The target, a helix-turn-helix domain-containing protein from Clostridium (possibly just one domain of it): MRILNIVENARKRLKLTQKNLAIKCRTRQSYISEIENYKRIPSKRLLLKLSKNLDLCPILIMQECLCRDCKIKEGCGIGKIIAKK

The starting antibody Fv: VH: EVQLLESGGGLVQPGGSLRLSCAASGLTSSNYMMTWVRQAPGKGLEWVSGISSFLGRTYYADSVKGRFTISRDNSKNTLYLQMNSLRAEDTAVYYCAKVDALYMSLDYWGQGTLVTVSS VL: DIQMTQSPSSLSASVGDRVTITCRSSQGIDNNLAWYQQKPEKAPQSLIYAASRLASGVPSRFSGSGSGTDFTLTISNLQPEDFATYYCQQNFGYLATFGGGTKVEIK

The site examined here took in the target's N-terminal stretch from M1 to K15, the helix and loop residues from S51 to L60, and the C-terminal end from I81 to K85. Numbering is sequential along each chain; antibody residues are marked VH or VL, and unmarked residues belong to the target. All structures and effects below came from computational prediction, and none was confirmed by experiment.

The first candidate, VH L102->T in CDR-H3, left the modelled interface essentially unchanged. The starting design could not be placed reliably on the target, and a smaller, polar side chain here did not alter that. The starting design remained the current lead.

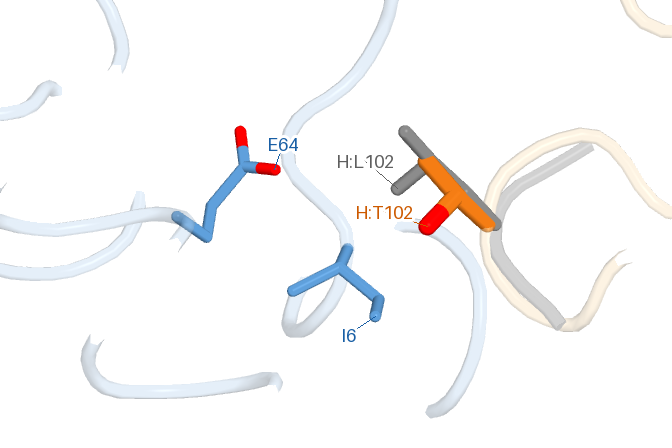
VH L102->T is shown near target I6 and E64, with the old side chain gray, the new one orange and target residues blue, as in all close-ups. Here and below, any dashes link polar atoms that lie close in one sampled model; the text counts only contacts that most of the models share.

VH N31->Q in CDR-H1 was predicted to be tolerated, without benefit. Glutamine kept the amide and added a methylene of reach, but it only grazed C57. The mutation was not kept.

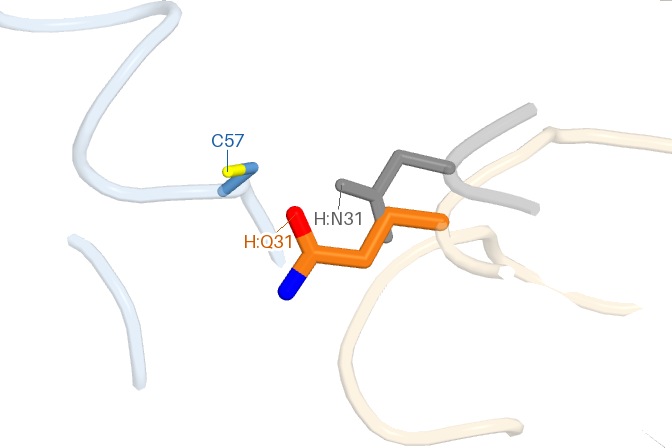
VH N31->Q is shown with target C57.

With VH L55->T in CDR-H2 and VH M104->Y in CDR-H3, the modelled interface deteriorated. The pair replaced two aliphatic side chains with a small polar one and a bulky aromatic one. The binding mode was uncertain before and after, so contacts could not explain the setback, and both were dropped.

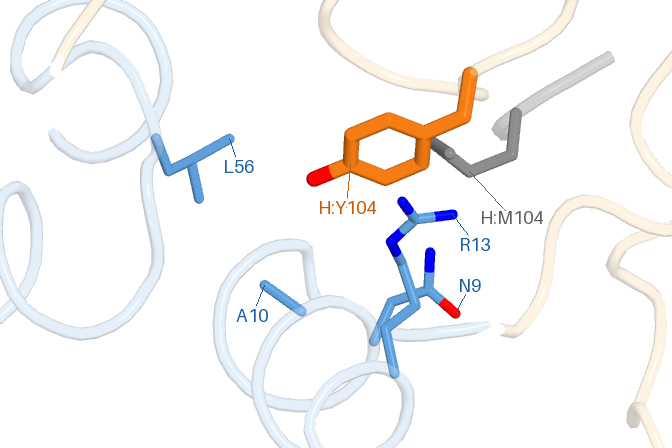
VH M104->Y is shown with target N9, A10, R13 and L56.

Combining VH S52->N in CDR-H2 with VL F92->Y in CDR-L3 was predicted to be damaging. Each made a side chain slightly larger, but again there was no trustworthy placement from which to read a cause. The current lead stayed as it was.

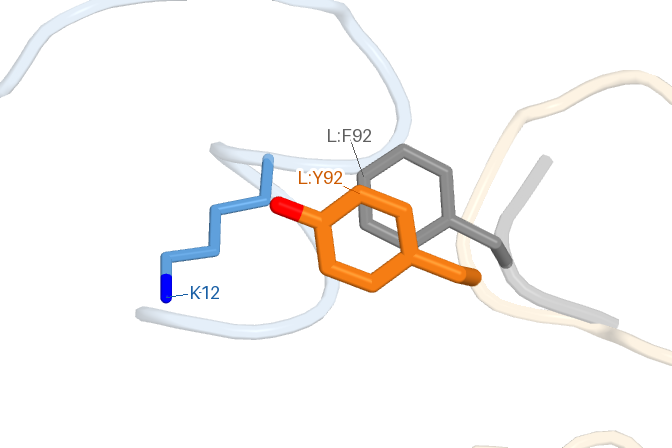
VL F92->Y is shown with target K12.

VH L102->Y improved the modelled interface. Where leucine had given no defined binding mode, tyrosine packed against I6, E64 and I82 and hydrogen-bonded to E64. A large ring with a polar tip probably suited this mixed surface, covering the isoleucines while reaching a partner for its hydroxyl; threonine had offered a hydroxyl without the reach. This candidate became the current lead.

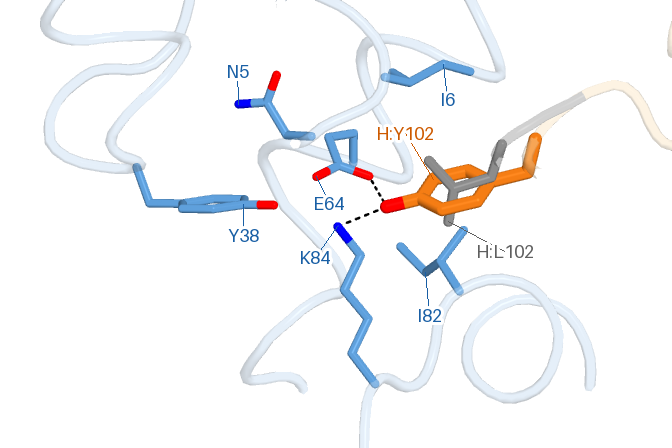
VH L102->Y is shown with target residues including I6, E64 and I82.

VH F54->Y in CDR-H2 was predicted to be tolerated but brought no gain. Both rings lay against S51, D55, L56, C57 and P58, and the added hydroxyl made no hydrogen bond. Elsewhere, a backbone hydrogen bond from VL N91 to R13 was lost. Phenylalanine was retained.

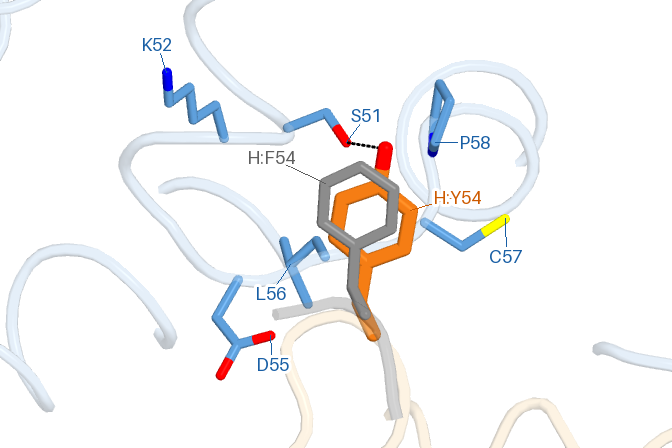
VH F54->Y is shown with target S51, K52, D55, L56, C57 and P58.

VL N31->I in CDR-L1 was predicted to be advantageous. Asparagine had only brushed M1 and I3, whereas isoleucine packed against R2 and L4, plausibly a better match for this largely nonpolar terminus. The pose also shifted: VH L55 met K52, VH Y102 hydrogen-bonded to the L4 backbone, and VL D30 left L4 and traded its salt bridge with K12 for one with R2. Some of the gain may have come from this rearrangement. The mutation was carried forward.

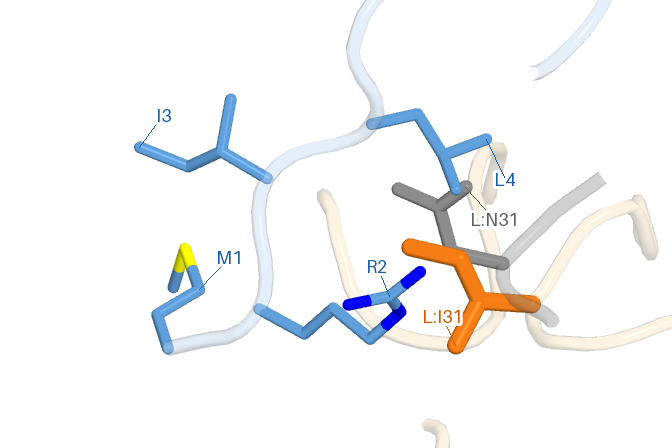
VL N31->I is shown with target M1, R2, I3 and L4.

The modelled interface deteriorated sharply with VL N91->D in CDR-L3. Both amide and acid made only glancing contact with R13, so the new charge gained no salt bridge. The pose moved, bringing VH N31 onto L60, VH R57 onto D55 and VL D30 onto L4, while VH F54 lost D55. An unpaired charge may have been costly, though these contacts did not account for so large a drop. The candidate was set aside.

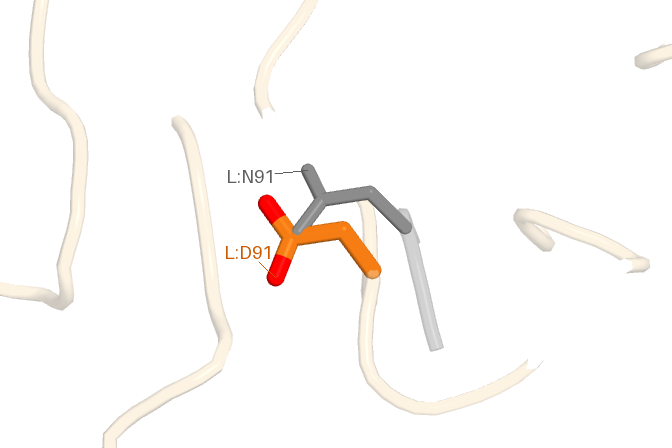
VL N91->D is shown with no target residue close enough to be drawn.

VH S30->V in CDR-H1, together with VL F92->E, improved the modelled interface. Serine had made no steady contact, while valine found the hydrophobic L60. At VL 92, glutamate gave up phenylalanine's packing on K12, kept the backbone hydrogen bond to R13 and formed a salt bridge with K15.

In the shifted pose, VH N31 packed on L56 and hydrogen-bonded to the backbone of D55 and C57, while VH F54 left S51 and VH Y102 let go of E64. Both mutations made chemical sense, but their contributions could not be separated. Both entered the current lead.

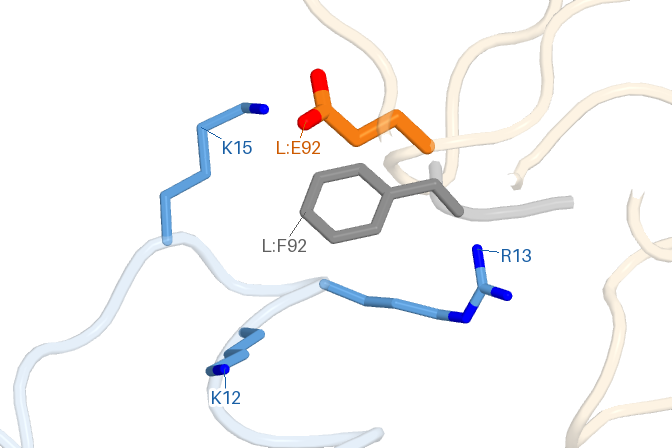
VL F92->E is shown with target K12, R13 and K15.

VL N91->D, repeated on this new background, was predicted to be damaging, though less severely than before. This time aspartate kept asparagine's backbone hydrogen bond to R13 and added a salt bridge to it. VH Y103 also gained a backbone hydrogen bond to R13, but VH R57 lost its bond to the N53 backbone. The ion pair may not have repaid the cost of stripping water from the acid. Asparagine stayed.

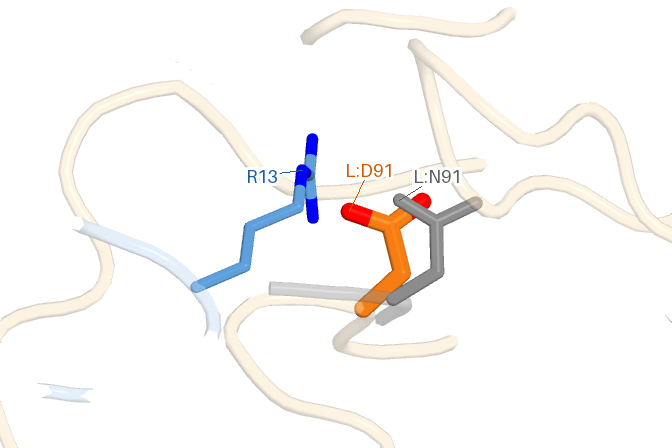
VL N91->D is shown with target R13.

VH L55->Q made no appreciable difference to the modelled interface. Glutamine preserved leucine's packing on K52 and D55 and its backbone hydrogen bond to D55, and added a bond to the K52 backbone. That bond may simply have replaced one with water. Leucine was kept.

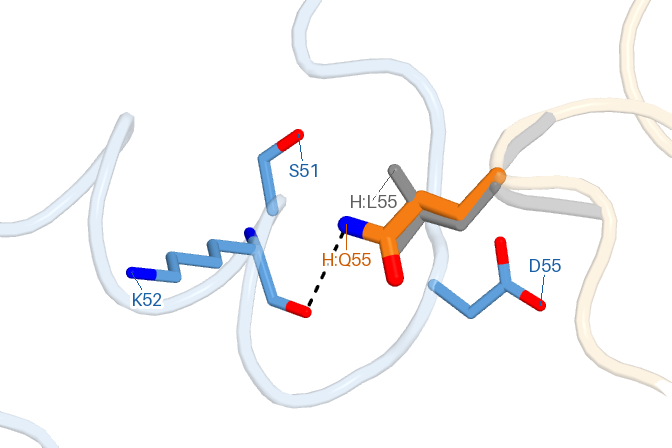
VH L55->Q is shown with target S51, K52 and D55.

Pairing VH N31->Q with VH A101->Y in CDR-H3 was predicted to be advantageous. Glutamine reproduced asparagine's contacts, bonding to the backbone of D55 and C57 and packing on L56 and L60. Alanine had held no steady contact, whereas tyrosine packed on D55 and L56 and hydrogen-bonded to both the side chain and the backbone of D55. VH Y103 also gained a backbone hydrogen bond to R13. The new contacts suggested tyrosine as the main contributor, but it was never tested alone. The pair was carried forward.

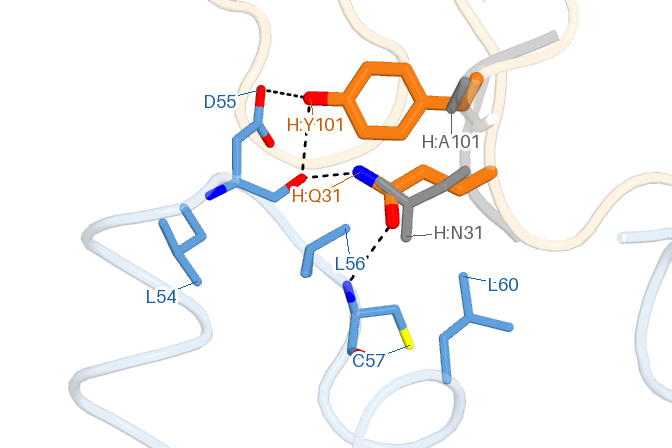
VH N31->Q and VH A101->Y are shown with target L54, D55, L56, C57 and L60.

With VH D107->Y in CDR-H3 and VL R53->V in CDR-L2, the modelled interface deteriorated substantially. Tyrosine reached K85, where aspartate had made no steady contact, but valine kept only M1 of arginine's packing on M1 and I3. VH Y101 also lost its packing on D55, and VH Y102 on I6. The shorter side chain or a disturbed CDR-H3 could have been responsible; neither mutation was kept.

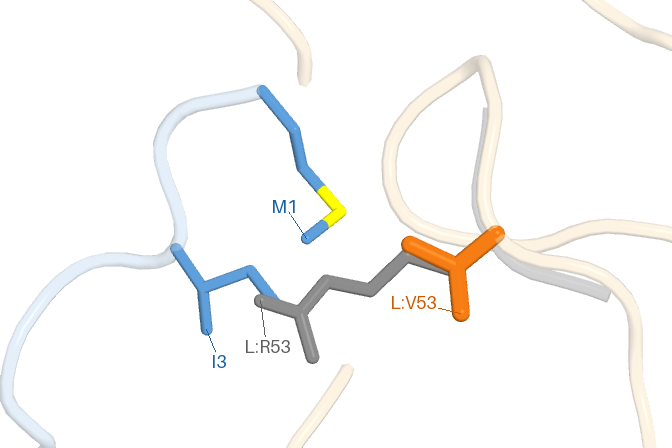
VL R53->V is shown with target M1 and I3, with the old binder laid onto the new pose.

VH Y102->N with VH Y103->V was predicted to be damaging. Asparagine retained the backbone hydrogen bonds to N9 and R13 but lost tyrosine's packing on I6, N9 and K85 and its bond to the L4 backbone. Valine only skimmed I3 and R13, giving up the backbone bond to R13 and the packing on K85. The smaller pair probably left too much surface uncovered, and both tyrosines stayed.

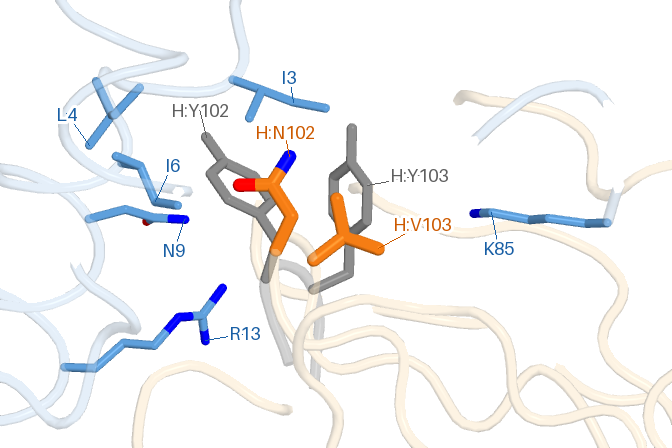
VH Y102->N and VH Y103->V are shown with target I3, L4, I6, N9, R13 and K85.

The modelled interface deteriorated steeply under VL R53->Y and VL G93->W. Tyrosine, like valine before it, held M1 but lost I3. In CDR-L3, tryptophan packed on R13 and K15, where glycine had only been near R13, and VL D30 gained a salt bridge with R2. However, VH Y101 lost its packing on D55, VH Y102 its packing on N9, and VH Y103 its backbone bond to R13. The added bulk may have displaced CDR-H3. The current lead was unchanged.

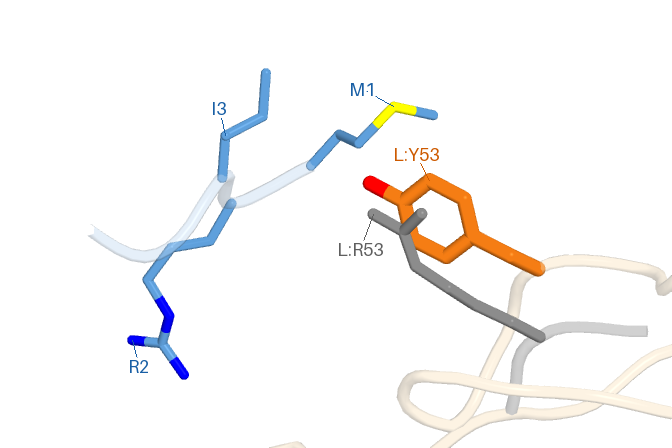
VL R53->Y is shown with target M1, R2 and I3.

VH F54->I was predicted to be damaging. Phenylalanine had spanned D55, L56, C57 and P58, while isoleucine reached only C57, and VH Q31 lost its bond to the D55 backbone. Since tyrosine had been tolerated here, a broad, flat ring seemed to matter more than hydrophobicity alone. The mutation was discarded.

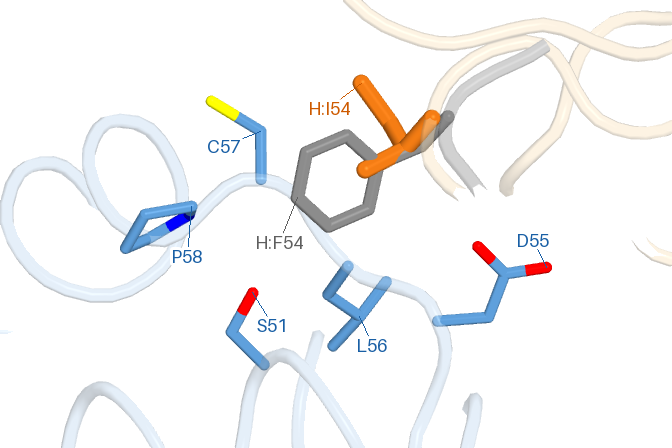
VH F54->I is shown with target S51, D55, L56, C57 and P58.

The best design overall carried VH S30->V, N31->Q, A101->Y and L102->Y with VL N31->I and F92->E. Its predicted interface was far better than that of the start and was placed with confidence.

Its sequence: VH: EVQLLESGGGLVQPGGSLRLSCAASGLTSVQYMMTWVRQAPGKGLEWVSGISSFLGRTYYADSVKGRFTISRDNSKNTLYLQMNSLRAEDTAVYYCAKVDYYYMSLDYWGQGTLVTVSS VL: DIQMTQSPSSLSASVGDRVTITCRSSQGIDINLAWYQQKPEKAPQSLIYAASRLASGVPSRFSGSGSGTDFTLTISNLQPEDFATYYCQQNEGYLATFGGGTKVEIK

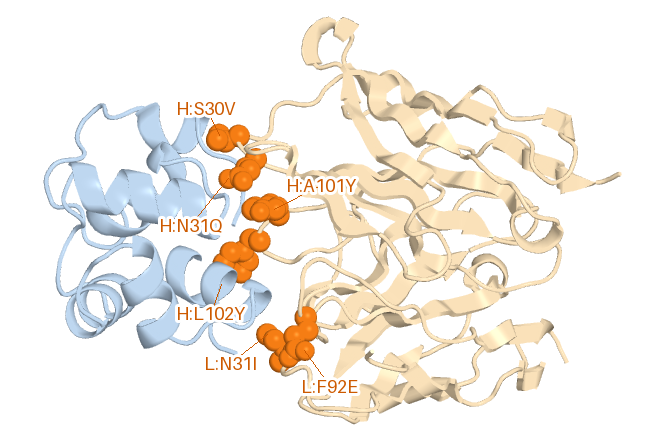
The whole final complex is shown with the target pale blue, the binder pale orange and the side chains that differ from the start as orange spheres.

The predictions favored a binder that held two patches together. The first was the stretch from K52 to L60, centered on D55. It called for an aromatic ring at VH 54 across D55 to P58, and hydrogen-bond donors for D55 and the nearby backbone, supplied by VH Q31, S52, R57 and Y101. Valine at VH 30 covered C57, L60 and I82, and VH 55 accepted leucine or glutamine.

The second patch ran from M1 to K15. Tyrosine at VH 102 had the clearest support, packing on I6, N9 and K85 and bonding to the L4 backbone. R13 was held largely by backbone hydrogen bonds from VH Y102, VH Y103, VL N91 and VL E92, helped by VL N32 and by packing from VH M104 and VL Y94. The N-terminus favored nonpolar contact, from isoleucine at VL 31 and probably the long arginine at VL 53. Glutamate at VL 92 fitted the basic surroundings, although its salt bridge to K15 did not persist in the final model.

The predictions argued against an acid at VL 91, even when it paired with R13, and against isoleucine in place of the ring at VH 54. Shrinking VH 102 and 103, replacing VL R53, and adding bulk at VL 93 or VH 107 also fared poorly, though each was tried only in a pair. New contacts were generally a poor trade when they came at the expense of the CDR-H3 tyrosines' hold on the target.